# Nanobody substitutions against a Chitinophagaceae NTPase

The target is an NTPase from Chitinophagaceae: MSIVIFSMPVHSGKTTLLMHWCKQQKNVQGILMPDINGQRMFLNIATQQIFPAQCMDSNTNKELISIGKYYFFADTFKKANNILLQALGANPEWLVIDEIGKLELQGKGFYESVKLIIDYYRNSDRKLLLVVRDSLVKEVVDFFGVKHFALIHKL

The starting nanobody, numbered sequentially along its chain, is: QVQLVESGGGSVQAGGSLRLSCAASGSISDILAVGWFRQAPGKEREGVAALNLMGGGTYYADSVKGRFTVSLDNAKNTVYLQMNSLKPEDTALYYCAARTEPFDGDDFFGGMNYWGQGTQVTVSA

The predicted pose of the binder on its target:
Amino acid sequence: MSIVIFSMPVHSGKTTLLMHWCKQQKNVQGILMPDINGQRMFLNIATQQIFPAQCMDSNTNKELISIGKYYFFADTFKKANNILLQALGANPEWLVIDEIGKLELQGKGFYESVKLIIDYYRNSDRKLLLVVRDSLVKEVVDFFGVKHFALIHKL
Amino acid sequence: QVQLVESGGGSVQAGGSLRLSCAASGSISDILAVGWFRQAPGKEREGVAALNLMGGGTYYADSVKGRFTVSLDNAKNTVYLQMNSLKPEDTALYYCAARTEPFDGDDFFGGMNYWGQGTQVTVSA
Repeated sequence: MSIVIFSMPVHSGKTTLLMHWCKQQKNVQGILMPDINGQRMFLNIATQQIFPAQCMDSNTNKELISIGKYYFFADTFKKANNILLQALGANPEWLVIDEIGKLELQGKGFYESVKLIIDYYRNSDRKLLLVVRDSLVKEVVDFFGVKHFALIHKL
Repeated sequence: QVQLVESGGGSVQAGGSLRLSCAASGSISDILAVGWFRQAPGKEREGVAALNLMGGGTYYADSVKGRFTVSLDNAKNTVYLQMNSLKPEDTALYYCAARTEPFDGDDFFGGMNYWGQGTQVTVSA
């Protein structure tokens, strides 16, 4: 199975598990989304650069994307999508996308890159790790047309 | 806490080779990147070569590409810098450094938070 969905309950120390798992693999690229001091961040696996995803300032003039009570920077999501497309071109052993959720189901967030990446990995010798909450797995696979995948609850 | 100890420095004629070693100890499971840096007299410290231990991959300064190779021996928790075709311009104090957290810069050599004491490399004409 080239597409692997990692699913787990919320609030489970997910970032630490993913970073440790990455160190055990031969070659990994992609995006992780750690929470640091209550703010969601993007982490570029290839460069180890961290940068803000969630906007914490209600008075910003920057373009925002919202879901529920949360606001995200449109420009850093665009940067994160570009990183994912660059990672796809590098053809790593694993490409990791943390996390696919409600934003992507609305055609926002990682949607543009993920749609292309899933299509590529349907027939790849390489592996895609999608991180998805337990409650959203069925919706995500239906929405993106993922018919052949492995579902795991532990890394 | 991470401790880094360099070894393998010395004197060599131009065109020669040396291999530097960086032995890591302490909380080594926290290390995300290891790099080699150098500082020549009167110059600023510069990044030379580095390993990404989270996702894999290597980084090199343009001045050493094709001549230097960085590698890891997991069993010994040791990072090596193989230096070939050495030039007098490579004369410097060489440091091993490590990073244990992601950083907010865009230069892979940035954000190093643990440093060794350095080992001298001298290349004579």

All structures and binding effects described here are inferred by computation, not measured.

## 1. What do Met54Phe and Gly110Ser do?

Binder Met54, in CDR2, rests against target Met19, Leu43, Ile45 and Gln48, while Gly110 in CDR3 has no lasting contact. The calculation strongly disfavors this design.

Phe54 keeps those partners and adds target Cys22, target Leu32 and a backbone hydrogen bond to Lys23. Ser110 remains unengaged. The contacts do not explain the loss.

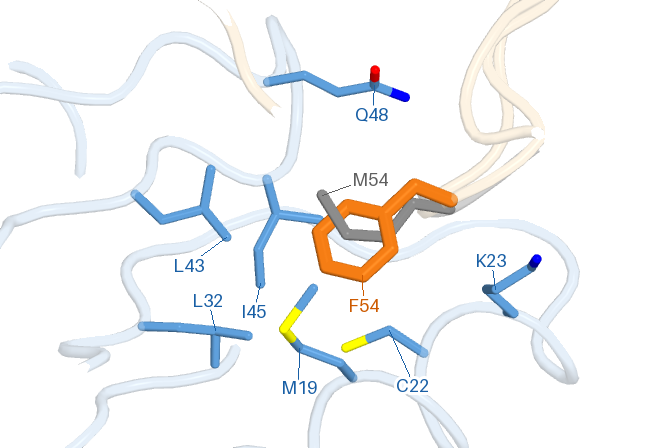
Met54Phe, with the old side chain gray, the new one orange, and target residues including Met19, Cys22 and Ile45 blue. These views use one predicted model apiece and draw its polar contacts as dashes; the text follows the consensus of the predictions, so the two can differ.

## 2. How do Ile28Asp and Pro102Ile fare?

Binder Ile28 in CDR1 grazes target Lys23, and Pro102 in CDR3 lies against target Met19, Leu43 and Ile50. The pair is predicted to be harmless but no improvement, so the parent sequence stays.

Ile102 also reaches target Ile36, but binder Phe103 loses its backbone hydrogen bonds to target Gln48 and Ile50. Gains and losses may cancel.

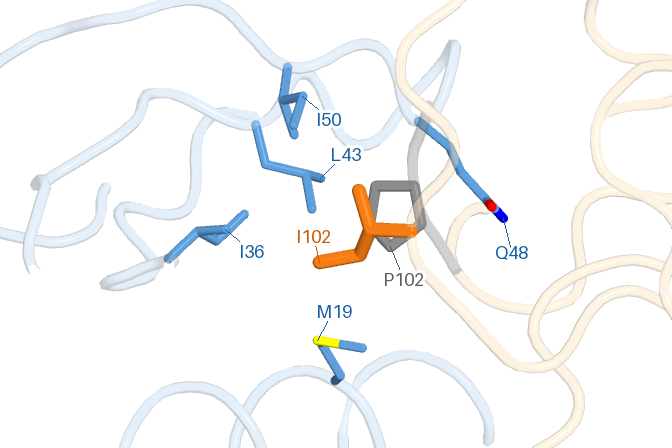
Pro102Ile beside target Met19, Ile36, Leu43 and Ile50.

## 3. What follows from Ala33Ser, Gly56Asp and Gly105Gln?

Binder Ala33 (CDR1) and Gly56 (CDR2) brush target Gln48 and Lys26, respectively. The backbone of Gly105 (CDR3) hydrogen-bonds to target Gln49. The design is predicted to weaken binding greatly.

No reliable bound arrangement emerges. All three small residues grow, so crowding is possible, but none can be singled out.

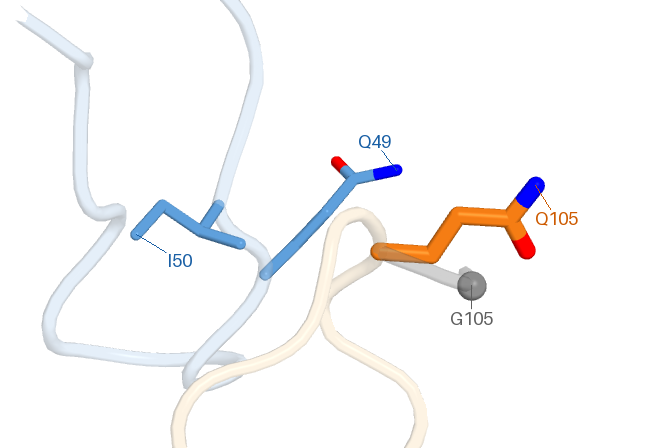
Gly105Gln, overlaid on the parent pose, with target Gln49 and Ile50.

## 4. What happens with Asp104Lys and Gly105Ser?

In CDR3, Asp104 lightly touches target Ile50, while the Gly105 backbone bonds to target Gln49. The pair is predicted to strengthen binding, and both substitutions enter the parent sequence.

The backbone bond to Gln49 passes to Lys104, and binder Asp106 settles against that same glutamine, which Ser105 only skims. Binder Phe103 stops packing against target Gln48. The loop may now fit the target strand better, though neither substitution is tested alone.

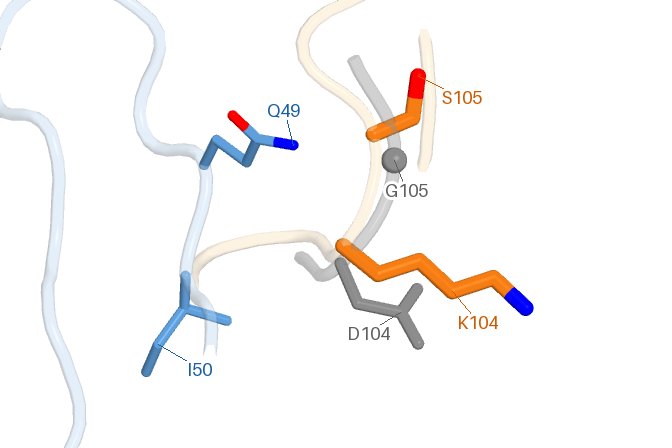
Asp104Lys and Gly105Ser beside target Gln49 and Ile50.

## 5. What is the effect of Ala33Gly, Gly56Ser and Arg99Glu?

Arg99 in CDR3 lies against target Gln48 and hydrogen-bonds to it, whereas binder Ala33 and Gly56 make only glancing contact. This design is strongly disfavored by the calculation.

The nanobody cannot be placed with confidence. Glutamate is shorter than arginine and cannot donate its side-chain hydrogen bond, a plausible cause, although Gly33 might also loosen the loop.

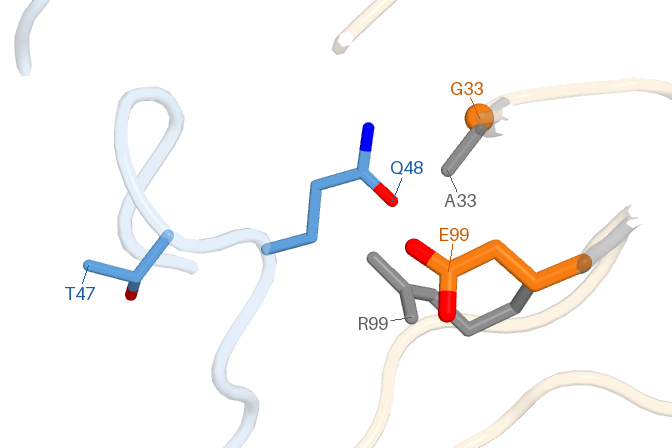
Arg99Glu and Ala33Gly, overlaid on the parent pose, with target Thr47 and Gln48.

## 6. How do Asn52Ile, Met54Leu and Phe108Leu compare with the parent sequence?

Asn52 in CDR2 hydrogen-bonds to target Gln48 and the backbone of Ile45 and Ala46. Binder Met54 covers the patch around target Met19, and Phe108 in CDR3 leans on target Thr47 and Gln48. Predicted binding is much weaker.

The model finds no dependable complex. Isoleucine cannot reproduce asparagine's side-chain hydrogen bonds, which may account for part of the loss.

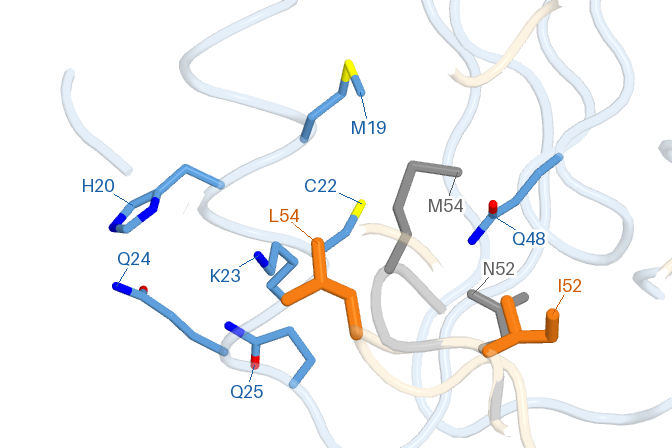
Met54Leu and Asn52Ile, overlaid on the parent pose, with target Met19, Cys22, Lys23 and Gln48.

## 7. What comes of Leu32Phe, Ala33Ile and Phe103Ile?

Binder Leu32 in CDR1 touches target Met19 and bonds through its backbone to target Gln48, which Ala33 grazes. Phe103 in CDR3 pairs its backbone with target Gln48 and Ile50. The combination is predicted to be very harmful.

Phe32 gains target Lys23 and Ile33 presses on Gln48, but binder Arg99 and Ile103 lose their bonds to Gln48, and Met54 its bond to Lys23. Added bulk may disturb this polar network.

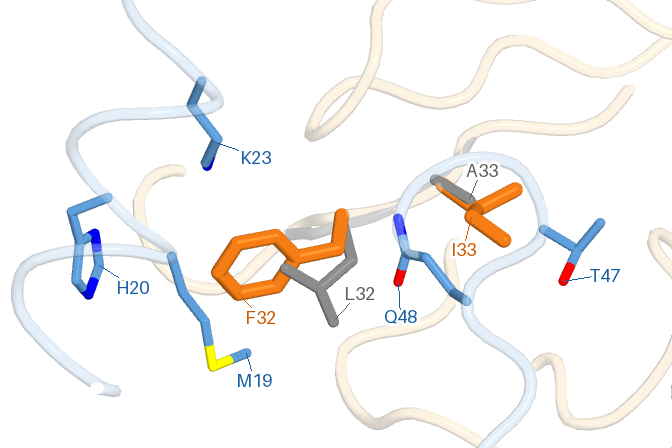
Leu32Phe and Ala33Ile beside target Met19, Lys23 and Gln48.

## 8. What do Ser29Asp, Met54Leu and Phe103Ile do?

The backbone of Ser29 (CDR1) bonds to target Lys23, and that of Phe103 to target Gln48 and Ile50. Binder Met54 contacts target Met19, Lys23, Leu43, Ile45 and Gln48. The calculation favors this design, which becomes the parent sequence.

Asp29 and Ile103 preserve their backbone bonds. Leu54 gains target Cys22 while giving up Leu43 and the bond to Lys23. Leucine may suit this hydrophobic patch, and aspartate may attract the positive Lys23, but their contributions cannot be separated.

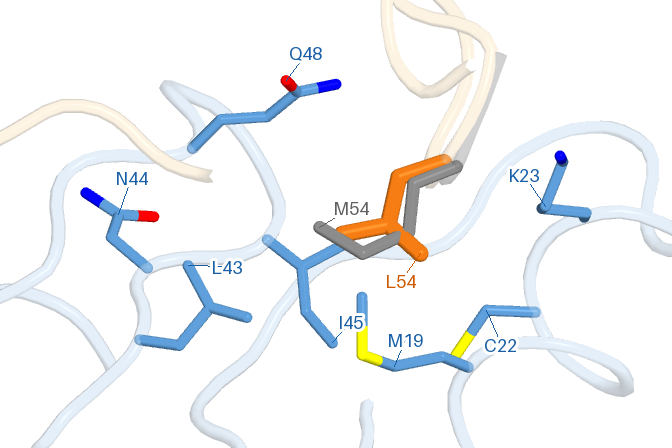
Met54Leu among target Met19, Cys22, Leu43 and Ile45.

## 9. How do Ile31Glu, Leu54Gly and Ile103Asn fare?

Binder Ile31 (CDR1) makes a backbone bond to target Lys23, as Ile103 does to Gln48 and Ile50. Leu54 nestles against target Met19, Cys22, Ile45 and Gln48. These substitutions are predicted to weaken binding sharply.

No trustworthy pose results. Glycine leaves no side chain to cover the hydrophobic patch, a likely contributor.

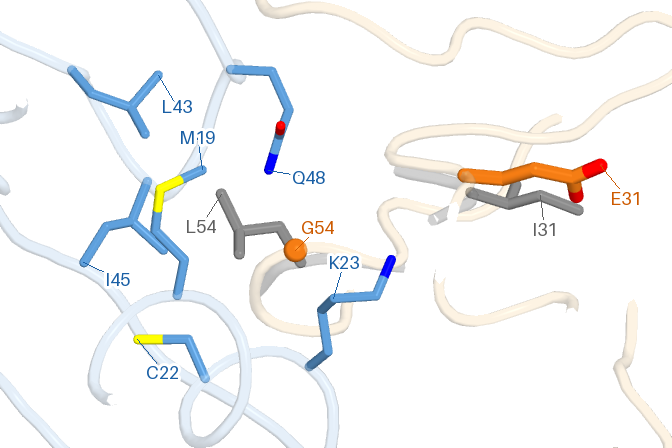
Leu54Gly and Ile31Glu with target Met19, Cys22, Lys23 and Ile45.

## 10. What happens with Asn52Tyr, Tyr59Phe and Ser105Ile?

Binder Asn52 bonds to target Ile45, Ala46 and Gln48, and Tyr59, also in CDR2, to the Ala46 backbone. Ser105 skims target Gln49. The calculation heavily disfavors the design.

Its placement is uncertain. Phe59 lacks tyrosine's hydroxyl, and Tyr52 is probably too large to reproduce asparagine's close hydrogen bonds.

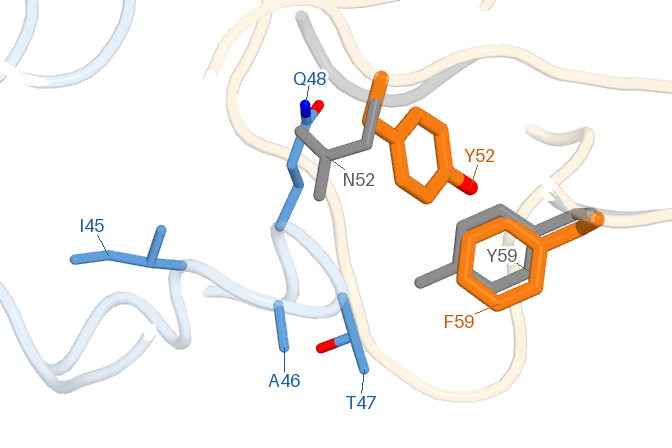
Asn52Tyr and Tyr59Phe, overlaid on the parent pose, with target Ile45 through Gln48.

## 11. What follows from Leu54Tyr, Ile103Leu and Ser105Trp?

Binder Leu54 occupies the hydrophobic patch, Ile103 pairs with the target strand, and Ser105 brushes target Gln49. The design is predicted to be very harmful to binding.

No convincing complex forms in the model. Either new aromatic ring could crowd the interface.

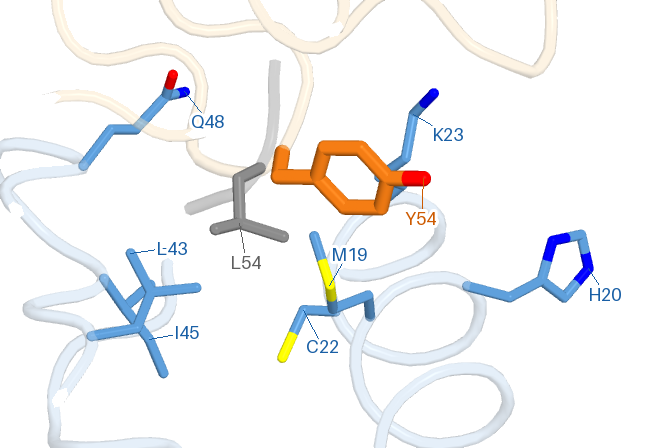
Leu54Tyr, overlaid on the parent pose, with target Met19, Cys22, Leu43 and Ile45.

## 12. What is the effect of Asp29Glu and Tyr59Ile?

The backbone of binder Asp29 bonds to target Lys23, and Tyr59 bonds to the backbone of target Ala46. Predicted binding is essentially unchanged, and the parent sequence is retained.

Glu29 keeps both the charge and the backbone bond. Ile59 has no stable contact, and binder Leu54 loses target Cys22, suggesting that the Ala46 bond from Tyr59 and the Cys22 contact are dispensable.

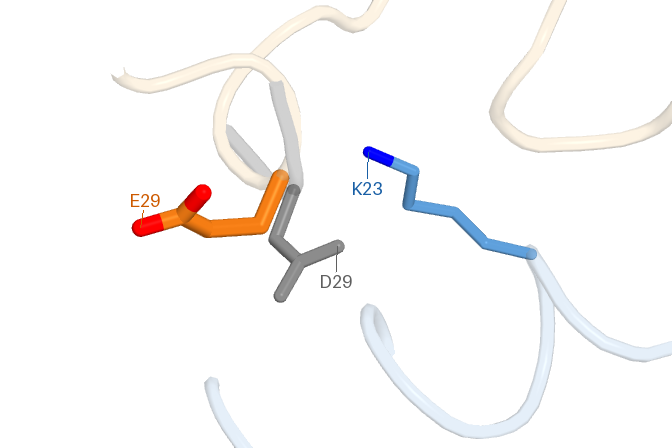
Asp29Glu beside target Lys23.

## 13. What comes of Leu32Asn, Leu54Tyr and Pro102Val?

Binder Leu32 and Leu54 share target Met19, while Pro102 rests on target Leu43 and Ile50. This combination is strongly disfavored by the calculation.

The new contacts cannot be read reliably. Polar Asn32 and bulky Tyr54 may both be poor partners for the nonpolar surface around Met19.

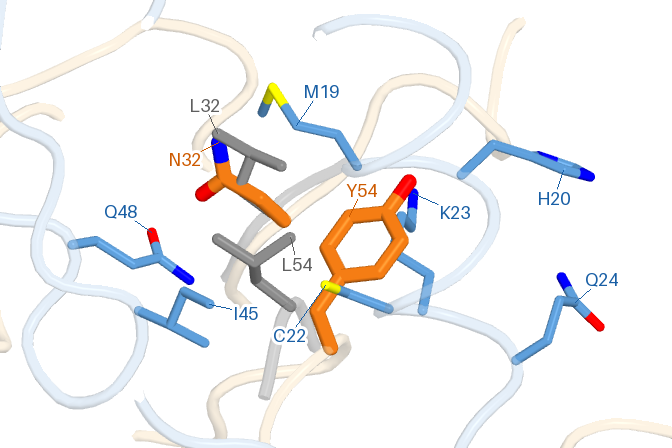
Leu54Tyr and Leu32Asn, overlaid on the parent pose, with target Met19, Cys22, Lys23 and Gln48.

## 14. What do Leu32His and Ala33His do?

Binder Leu32 contacts target Met19 and Gln48, and Ala33 just reaches Gln48. The pair is predicted to weaken binding severely.

The model settles on no credible arrangement. Two polar rings may be hard to accommodate where a leucine and a small alanine sit.

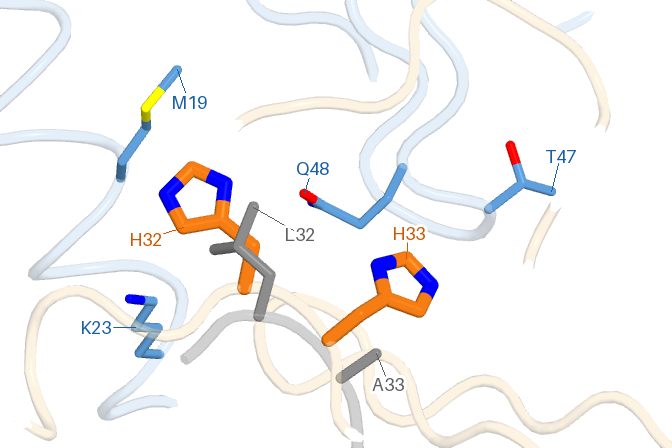
Leu32His and Ala33His with target Met19, Lys23, Thr47 and Gln48.

## 15. How do Leu53Asp and Arg99Gln fare?

Leu53 in CDR2 grazes target Lys23 and Gln48, and binder Arg99 hydrogen-bonds to Gln48. The substitutions are predicted to be very harmful.

The binding geometry is unresolved. The shorter Gln99 may fail to reach its partner, or the new charge at 53 may unsettle CDR2.

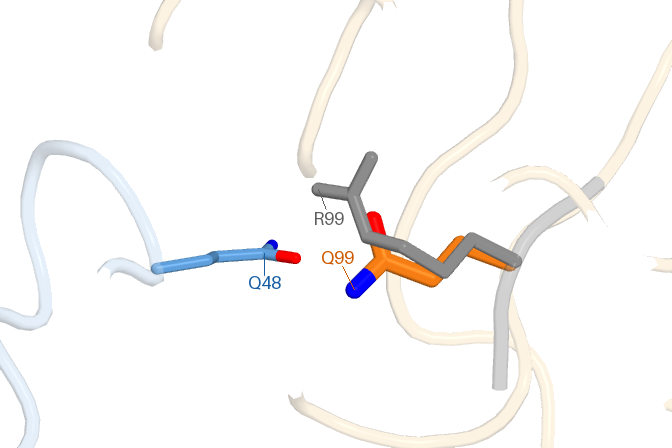
Arg99Gln, overlaid on the parent pose, with target Gln48.

## What the predictions favor

Design 8 is the best overall, with predicted binding far stronger than at the start and a confidently modelled interface. It carries Ser29Asp, Met54Leu, Phe103Ile, Asp104Lys and Gly105Ser: QVQLVESGGGSVQAGGSLRLSCAASGSIDDILAVGWFRQAPGKEREGVAALNLLGGGTYYADSVKGRFTVSLDNAKNTVYLQMNSLKPEDTALYYCAARTEPIKSDDFFGGMNYWGQGTQVTVSA

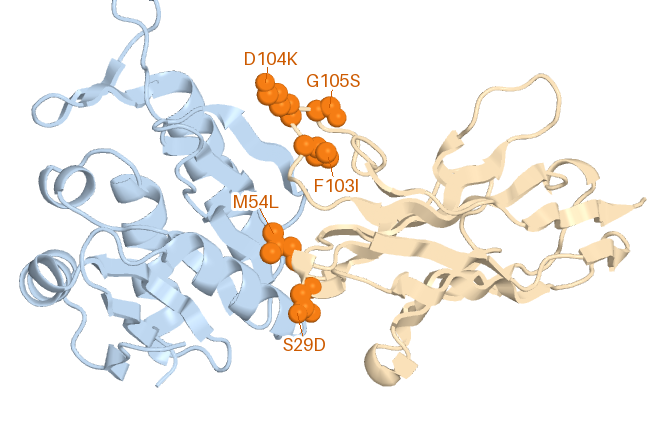
The final complex, with the target pale blue, the binder pale orange and the substituted side chains as orange spheres.

The predictions favor a binder that surrounds target Gln48 with hydrogen bonds, from a compact Asn52, a long Arg99 and the backbone of residue 32, with Phe108 packed alongside. The neighboring nonpolar surface suits medium-sized hydrophobic side chains: binder Leu32 and Leu54 on target Met19, and Pro102 on target Leu43 and Ile50.

Binder positions 29, 31, 103 and 104 bond through their backbones to target Lys23 and the strand from Gln48 to Ile50. Favored here are an acidic residue at 29, isoleucine retained at 31, and Ile103, Lys104 and Ser105 in CDR3. Position 59 appears more forgiving.

The calculations argue against replacing binder Ala33, Asn52 or Arg99, putting polar residues at 32, or using glycine or an aromatic ring at 54. Each warning comes from designs with several substitutions, so it reflects a pattern and not an isolated effect.